# Mutations in an antibody Fv against ribosomal protein bL17

The starting design was an antibody Fv of 229 residues, set against large ribosomal subunit protein bL17 from Ureaplasma parvum serovar 3. Its VL loops lay across the target's strands, while CDR-H2 reached a helix and the loop that follows it.

Target sequence: MSYINKPGKTRAWRKMVSRQQVSDVISHGSIVTTKTKAKESQRHVDHLITLAKKNTLASRRAAAAILLGTNQHSADDLLRKLFNELGPKYANRAGGYTRVIKLGNRPGDNTEEAVLQLV

Starting design: VH: EVQLVQSGAEVKKPGSSVKVSCKASGYTFTSYTMHWVRQAPGQGLEWIGEIENKGGVINYNQKFKDRATLTVDKSTSTAYMELSSLRSEDTAVYYCARDEPDGENGLVMHIWGQGTLVTVSS VL: DIQMTQSPSSVSASVGDRVTITCKASQGIVNLLAWYQQKPGKSPKLLIYATKNLHSGVPSRFSDSGSGTDFTLTISSLQPEDFATYFCQQALRRPSTFGGGTKVEIK

Backbone model:
Amino acid sequence: MSYINKPGKTRAWRKMVSRQQVSDVISHGSIVTTKTKAKESQRHVDHLITLAKKNTLASRRAAAAILLGTNQHSADDLLRKLFNELGPKYANRAGGYTRVIKLGNRPGDNTEEAVLQLV
Amino acid sequence: EVQLVQSGAEVKKPGSSVKVSCKASGYTFTSYTMHWVRQAPGQGLEWIGEIENKGGVINYNQKFKDRATLTVDKSTSTAYMELSSLRSEDTAVYYCARDEPDGENGLVMHIWGQGTLVTVSS
Amino acid sequence: DIQMTQSPSSVSASVGDRVTITCKASQGIVNLLAWYQQKPGKSPKLLIYATKNLHSGVPSRFSDSGSGTDFTLTISSLQPEDFATYFCQQALRRPSTFGGGTKVEIK
């Protein structure tokens, strides 16, 4: 998994940050982050839910390669939640499993913040 | 004008079920999410869950997951909340409420129905 | 679940008074807090959403402030129609949760 390259960061670091954000959305239902990171992670969360809807051995292995543990759930717990809860929940929806709520710019650096949230 | 009109008050026995309707008018029903909230007499507000009217995605408060069923009928622009295995503590006014499109401002309930009193007594 | 603690539970006030109601979240909710007004026998009405966003038709005497966990609703000059119960709501995470309410009564 990768995302838009930022100066001064390694590819491995960017991949780990992206995986953690995606895992946090699965675990907690939403995250607060920058608008850019929310938009990037949105594609990956939607992809995970597409994998959960397929519910094959291959799709489970692909999802397991992305998910990390969170403060509330192990990676195995999140894999079970994704396939047993979220896959069925979105079975009749053709996409767009997440939304981005814009929060405006934070003071001092004009960075746009957003909430990435499961529908 | 936007309106949510709910079905009338009901008196139920413990162990039975109730199905409250909420008919929407004055807007494009399928562009919104319908929330359900209850208020026991003299108490605060408790969120039951929501249903996205177009695709039928449902989010339940875990407290109600095993007893509540949310549905919509797109052809009549009507949302339904069914609560089974009723107990006396389920006595409350039940409200439907509509959010804004796409949940732009989070889980905010902009338009509310008039409420439906459900009384559970033996 | 995010718990919402609202205070005071009631306040006695006169027409023209400035009334302040506080709401505290058990976890940060950024600015995704809403305020509702409920008159006896009526459904709740949205006043303010996502902090500082006044809902259509709500008088400008209603305002709020806060971010993170601590939020305040202010009625700058209480009118007769403002005697009601007020609820805050966190709109960030499911299940959405409400404060216990503040009843504003005539003195």

All structures and binding outcomes here were predicted, and none was tested by experiment. Numbering is sequential along each chain and follows no antibody scheme. Binder residues are marked VH or VL, and unmarked residues belong to the target.

In CDR-H2, VH E52 formed a salt bridge with R93, VH V57 rested on Y90, and VH N59 hydrogen-bonded to K89. In CDR-L1, VL V30 covered V32 and L103, with VL L32 also against L103. In CDR-L3, VL L92 met V115 and bonded through its backbone to Q117. VL R93 and VL R94 hydrogen-bonded to the backbones of H28 and L118, respectively, which left VL R94 near the like charge of R99.

Each design was compared with the working design, meaning the best one so far.

## VH E104F

VH E104F was predicted to be binding-neutral. The CDR-H3 glutamate had only grazed I101, whereas phenylalanine lay against K102 and L103. New hydrogen bonds joined the backbones of VH G103 and K102 and linked VL R93 to the S30 backbone, but VL L92 lost its bond to Q117. These changes may have offset one another, and the mutation was not kept.

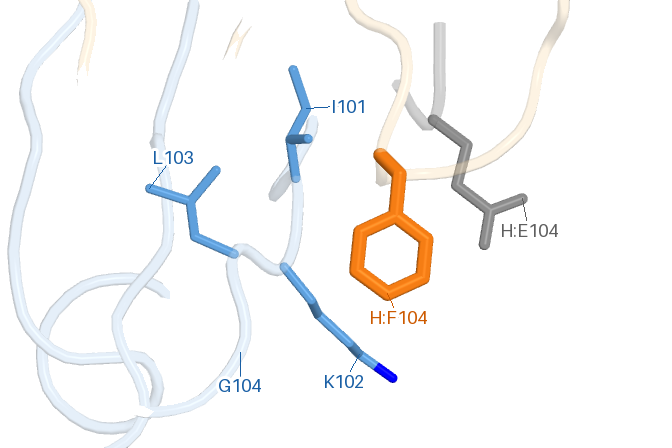
VH E104F beside I101, K102 and L103, with the old side chain in gray overlaid on the new pose, the new one in orange and target residues in blue. Here and below, any dashes link polar atoms that lie close in one sampled model; the discussion ignores those that don't recur across predictions.

## VH G103E + VH G106Y

Following VH G103E + VH G106Y, the target was expected to be bound slightly less well than by the working design. Both CDR-H3 glycines had made only light contact. The glutamate now lay along V100, I101 and K102, and the tyrosine against R99, I101 and Q117, while VL L92 lost its bond to Q117. The added contact perhaps failed to repay that loss or the reduced flexibility of the loop.

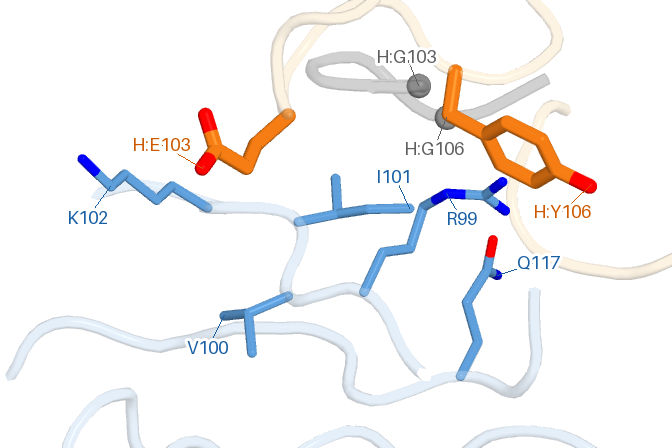
VH G103E + VH G106Y with R99, V100, I101, K102 and Q117, the old binder overlaid on the new pose.

## VL V30W

Once VL V30W was in the sequence, predicted affinity was essentially unchanged. Tryptophan covered V32 and L103 as valine had, and extended to hydrogen-bond with E113. Elsewhere, gains included a salt bridge from VH E104 to K102, while VL L92 came away from V115. The site appeared to have room for a large ring without rewarding this one.

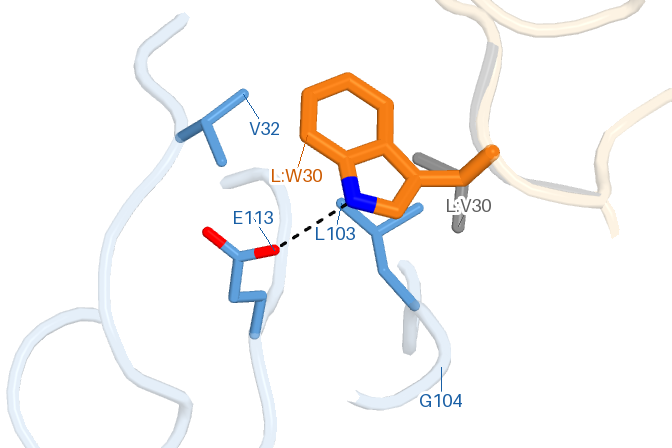
VL V30W near V32, L103 and E113, the old binder overlaid on the new pose.

## VH T33Y + VH E100T

VH T33Y + VH E100T was neutral for modelled binding. In CDR-H1, tyrosine reached V119 where threonine had made no lasting contact, and VH position 100 stayed off the target with either residue. VH N105, VL R93 and VL R94 also gained some packing, but the extra contacts brought no clear benefit.

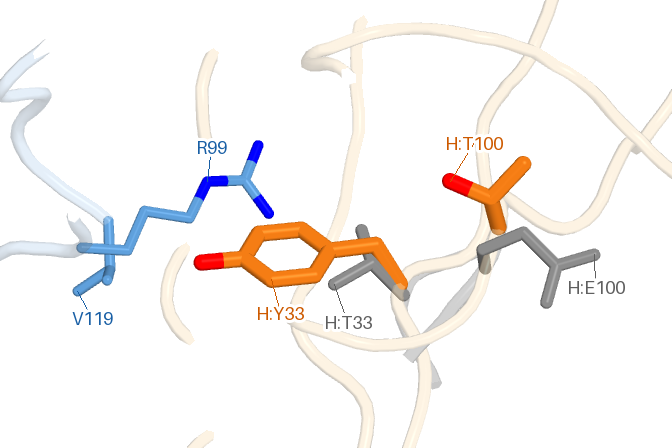
VH T33Y + VH E100T with R99 and V119.

## VH N59M

Following VH N59M, the target was predicted to be bound far worse than by the working design. The asparagine had hydrogen-bonded to K89, and methionine has no amide to do the same. The mutant could not be placed reliably, so the cause remained an inference, but this single change suggested that the polar contact mattered greatly.

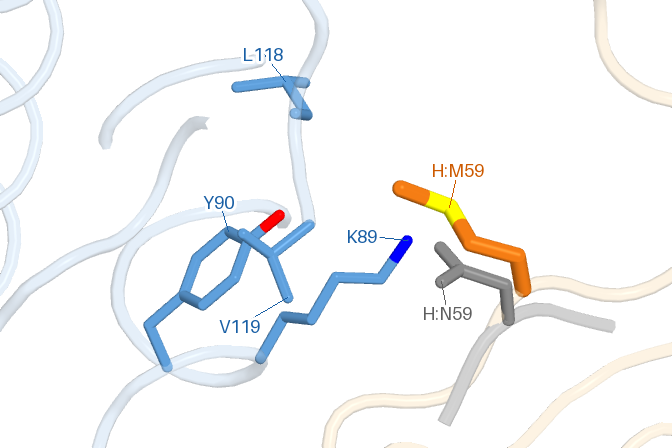
VH N59M with K89, Y90, L118 and V119.

## VH E52W + VH G55T + VL N31W + VL L92S

With VH E52W + VH G55T + VL N31W + VL L92S in the sequence, computed affinity was far lower. The set removed the charge that paired with R93 and the leucine that met V115, and added bulk at two positions that had made little or no contact. No dependable pose emerged, and the damage could not be assigned to any one mutation.

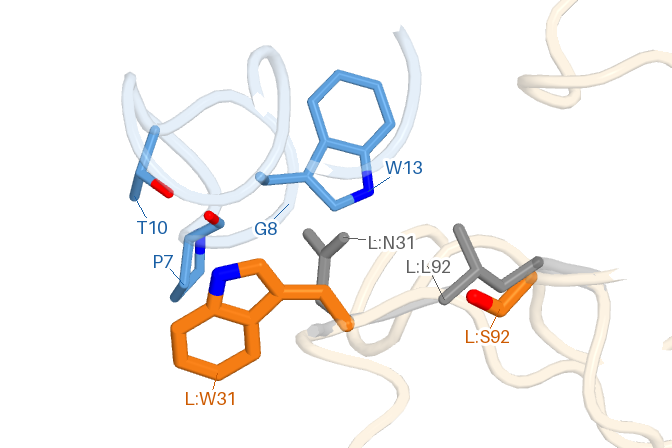
VL N31W + VL L92S with P7, G8, T10 and W13, the old binder overlaid on the new pose.

## VH I58Y + VH E104F + VL R93S + VL R94H

VH I58Y + VH E104F + VL R93S + VL R94H was a large predicted loss for binding, and left the pose uncertain. VH E104F had been tolerated alone, and VH I58 had only brushed K89. The likelier cause was removal of the two CDR-L3 arginines that bonded to the target's backbone, although neither was mutated alone.

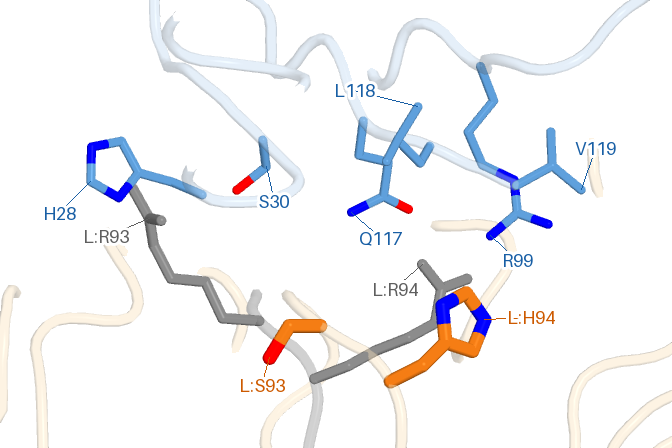
VL R93S + VL R94H with H28, S30, R99, Q117 and L118.

## VL V30L

Following VL V30L, modelled binding was far weaker than the working design's. Valine had sat on V32 and L103, but the leucine design had no trustworthy pose. Size alone was an unlikely reason, since tryptophan had been tolerated. Leucine's branching may have fitted poorly, though the contacts did not explain so large an effect.

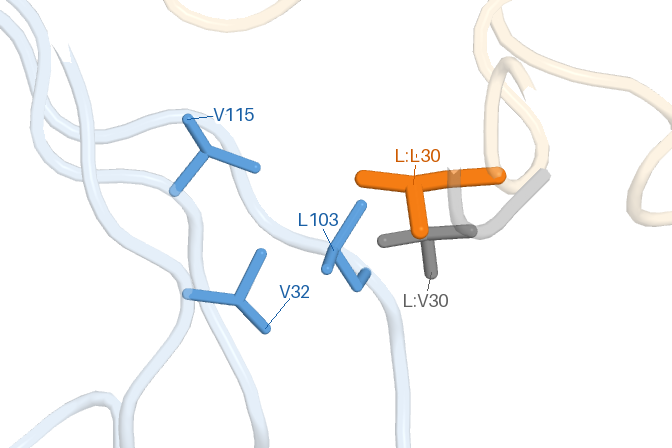
VL V30L with V32, L103 and V115.

## VH N105I

Once VH N105I was in place, expected affinity stayed about the same. Both side chains merely skimmed I101 from CDR-H3. Gains elsewhere, including a salt bridge from VH D99 to R99, may have been balanced by VL V30 leaving L103 and VL L92 losing its bond to Q117. The starting design remained the working design.

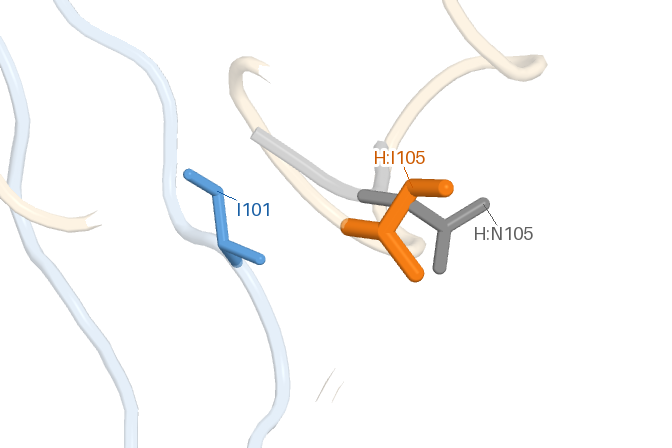
VH N105I beside I101.

## VH G103K + VL V30Y

VH G103K + VL V30Y was a slight predicted gain for binding. Neither position changed partners: the lysine only grazed R99 and I101, and the tyrosine covered V32 and L103. However, VH E104 now settled against K102 with a salt bridge and a backbone-to-backbone hydrogen bond, while VL L92 left V115. Better seating of CDR-H3 may have supplied the gain, which could not be credited to either mutation alone. Both entered the working design.

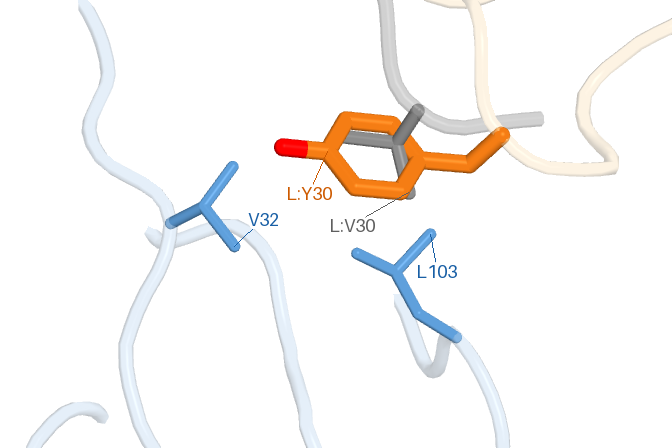
VL V30Y beside V32 and L103.

## VL L92Y

Following VL L92Y, the target was expected to be bound about as well as by the new working design. The leucine's backbone bond to Q117 gave way to tyrosine packing against V115, and VH E104 lost its salt bridge to K102. The exchange appeared roughly even, and leucine stayed.

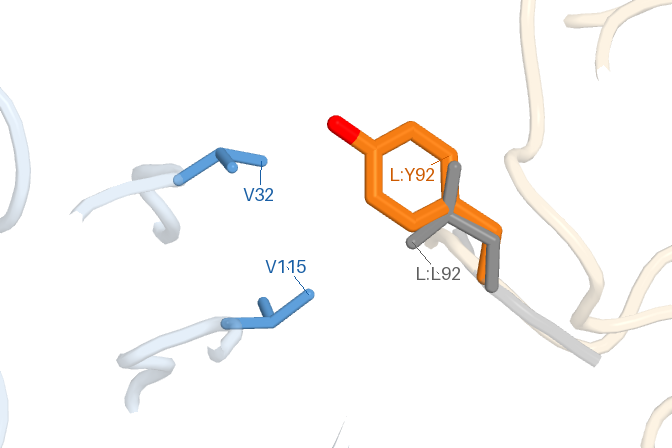
VL L92Y beside V32 and V115.

## VH E100F + VH K103Y + VL N31G + VL T51A

With VH E100F + VH K103Y + VL N31G + VL T51A in the sequence, predicted affinity hardly moved. The tyrosine leaned on R99 and hydrogen-bonded to it, where lysine had scarcely made contact, but VH E104 lost its backbone bond to K102. The other three new residues had no lasting target contact, which may explain their tolerance. None was kept.

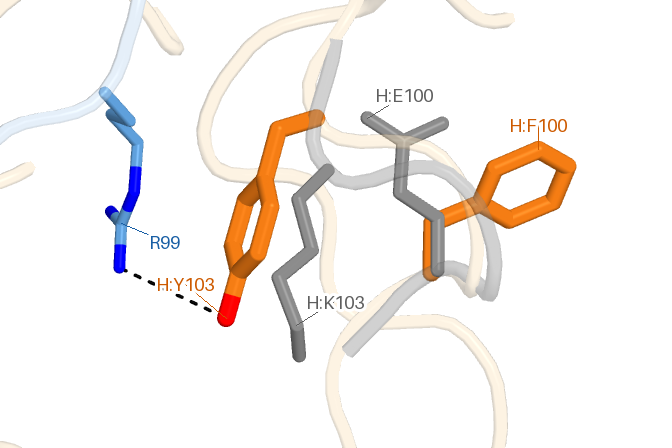
VH E100F + VH K103Y with R99.

## VH E104D + VL R94Y

VH E104D + VL R94Y was a large loss for computed binding. Aspartate shortened the side chain that paired with K102, and tyrosine replaced the arginine bonded to the L118 backbone. No reliable pose remained. As with the earlier set containing VL R94H, the result suggested that this arginine was useful despite its closeness to R99, though its effect was not isolated.

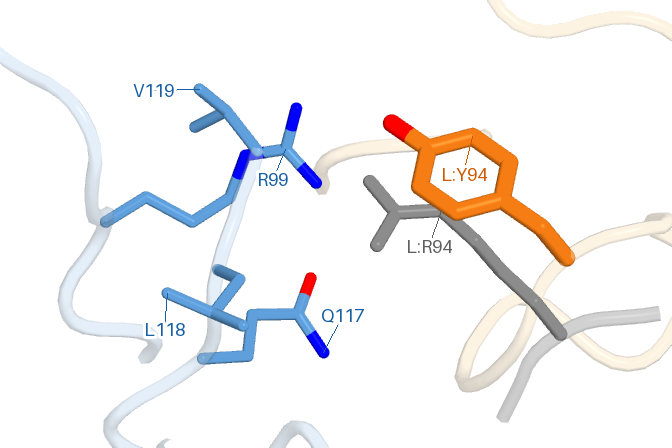
VL R94Y with R99, Q117, L118 and V119.

## VH I58Q + VH N59I + VH E104M + VL Y30F

Following VH I58Q + VH N59I + VH E104M + VL Y30F, predicted binding was probably worse than the working design's. The Fv took a different pose, with VL F30 against S27, H73, L78 and K81, and VH M104 just reaching N84. Losing the polar links to K89 and K102 may have released the original arrangement. The set was dropped.

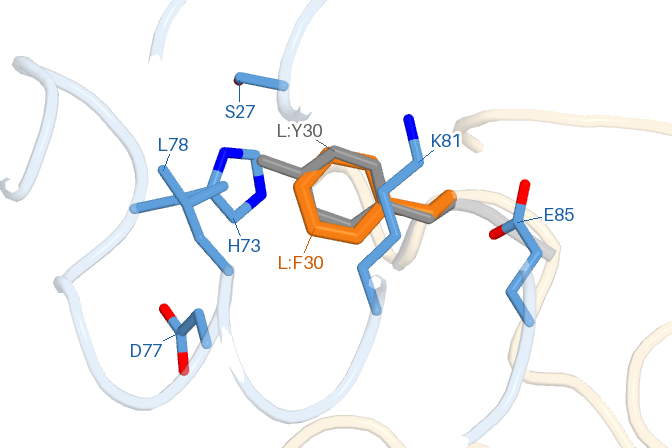
VL Y30F with S27, H73, L78 and K81, the old binder overlaid on the new pose.

## VH G106K

Once VH G106K was in the sequence, predicted affinity was higher. Glycine had only brushed I101, whereas lysine lay against R99. Both lysine and arginine are positive, so the benefit more likely came from packing by the lysine's hydrocarbon stem than from charge. VH E104 and VH N105 also closed onto I101. VH E104 now bonded to the K102 backbone through its side chain instead of its own backbone, and VL L92 lost its bond to Q117. The mutation joined the working design.

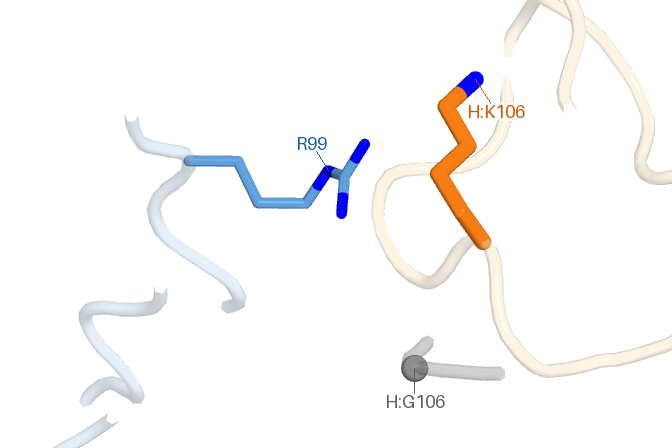
VH G106K beside R99, the old binder overlaid on the new pose.

## VH T33F + VH G55A + VH E104D + VH K106Y

VH T33F + VH G55A + VH E104D + VH K106Y was a slight gain for modelled binding. Phenylalanine reached V119, which threonine had not, and both VH A55 and VH V57 came against R93. Tyrosine spanned R99, I101 and Q117, where lysine had met only R99. In exchange, aspartate kept only a faint contact with K102, and VH N105 eased off I101. The broader packing may have outweighed those losses. All four were carried forward, with their separate contributions unresolved.

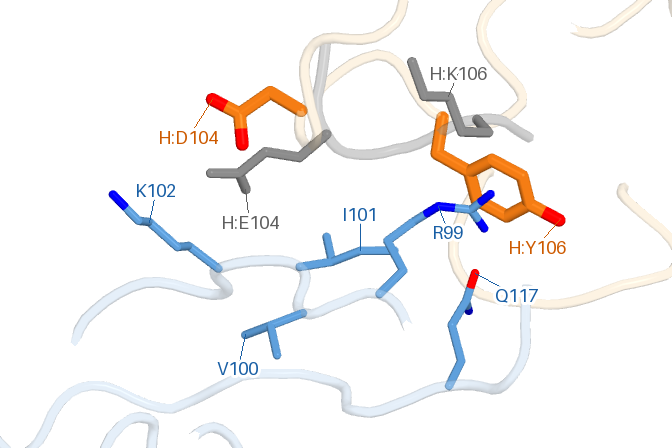
VH E104D + VH K106Y with R99, V100, I101, K102 and Q117.

## VH F33Y + VH E100L + VH D104E + VH Y106A

Following VH F33Y + VH E100L + VH D104E + VH Y106A, the target was predicted to be bound worse than by the working design. VH Y33 hydrogen-bonded to R99 instead of resting on V119, and alanine kept R99 but gave up I101 and Q117. The restored glutamate lay against K102, while the leucine stayed clear of the target. Lost packing was a plausible cause.

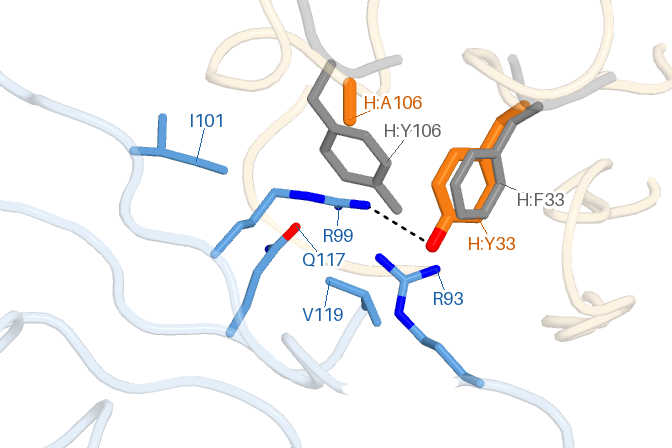
VH F33Y + VH Y106A with R93, R99, I101, Q117 and V119.

## VH N59W + VH D104Y

With VH N59W + VH D104Y in place, expected affinity was lower. Tryptophan spread over K89, L118 and V119 and bonded to the V119 backbone, but the asparagine's bond to K89 was gone. A new bond from the VH I58 backbone to K89 apparently did not compensate. VH Y104 lost even the aspartate's faint contact with K102, so either mutation could have contributed.

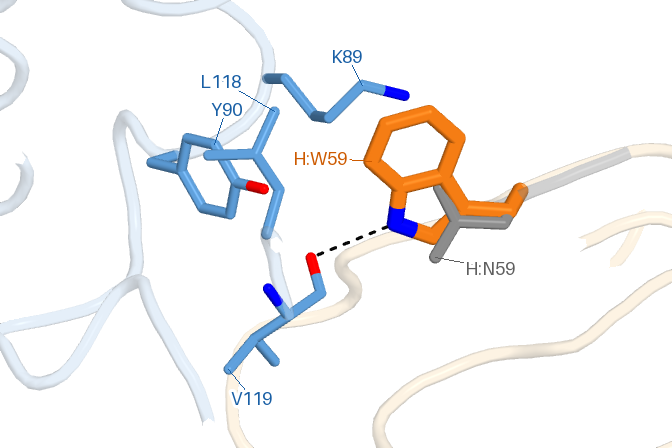
VH N59W with K89, Y90, L118 and V119.

## VH F33Y + VH Y106P

VH F33Y + VH Y106P was a predicted loss for binding. VH Y33 again traded V119 for a hydrogen bond to R99. Proline retained R99 and I101 but not Q117, and VH V57 came away from R93. Reduced packing or a constrained CDR-H3 backbone may have been responsible, and neither mutation was kept.

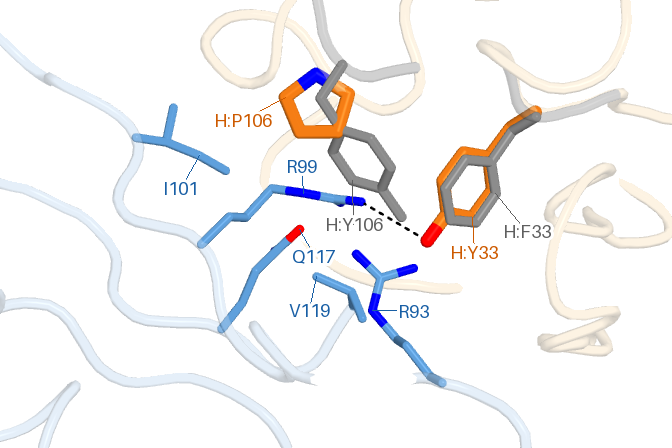
VH F33Y + VH Y106P with R93, R99, I101, Q117 and V119.

## The final design

The best design carried VH T33F + VH G55A + VH G103K + VH E104D + VH G106Y + VL V30Y. It was predicted to bind far better than the starting design, and its interface was modelled with confidence.

Final sequence: VH: EVQLVQSGAEVKKPGSSVKVSCKASGYTFTSYFMHWVRQAPGQGLEWIGEIENKAGVINYNQKFKDRATLTVDKSTSTAYMELSSLRSEDTAVYYCARDEPDKDNYLVMHIWGQGTLVTVSS VL: DIQMTQSPSSVSASVGDRVTITCKASQGIYNLLAWYQQKPGKSPKLLIYATKNLHSGVPSRFSDSGSGTDFTLTISSLQPEDFATYFCQQALRRPSTFGGGTKVEIK

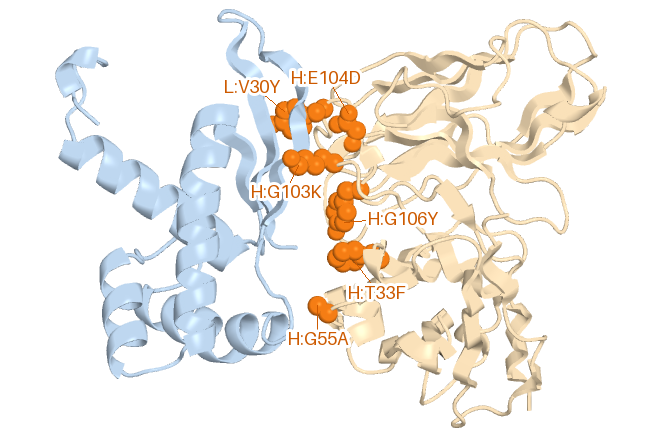
The whole final complex, with the target in pale blue, the binder in pale orange and the side chains that differ from the start as orange spheres.

## What this target wants from a binder

The predictions favored keeping a few polar anchors. The best supported was the small amide of VH N59 at K89: methionine alone was very costly, and designs with tryptophan or isoleucine were worse or probably worse. The acid of VH E52 at R93 and the arginine of VL R94 at the L118 backbone also appeared worth keeping, although they were replaced only alongside other mutations.

Around these anchors, the predictions favored packing across the target's strands. VH position 106 did best with a long or aromatic side chain against R99. Lysine helped alone, and tyrosine extended to I101 and Q117 in the best design, though it was slightly unfavorable when paired with VH G103E. That best design also placed VH F33 on V119, VH A55 on R93, VH V57 across K89, Y90 and R93, VL Y30 on V32 and L103, and VL L32 on L103.

The predictions argued against leucine at VL position 30, hydrophobic replacements for the anchors, and alanine or proline at VH position 106 combined with VH F33Y. Like charges were tolerated, with VH K103 near K39 and VL R94 near R99. Added contact alone was a poor guide, since several bulkier side chains touched more of the target without improving predicted binding.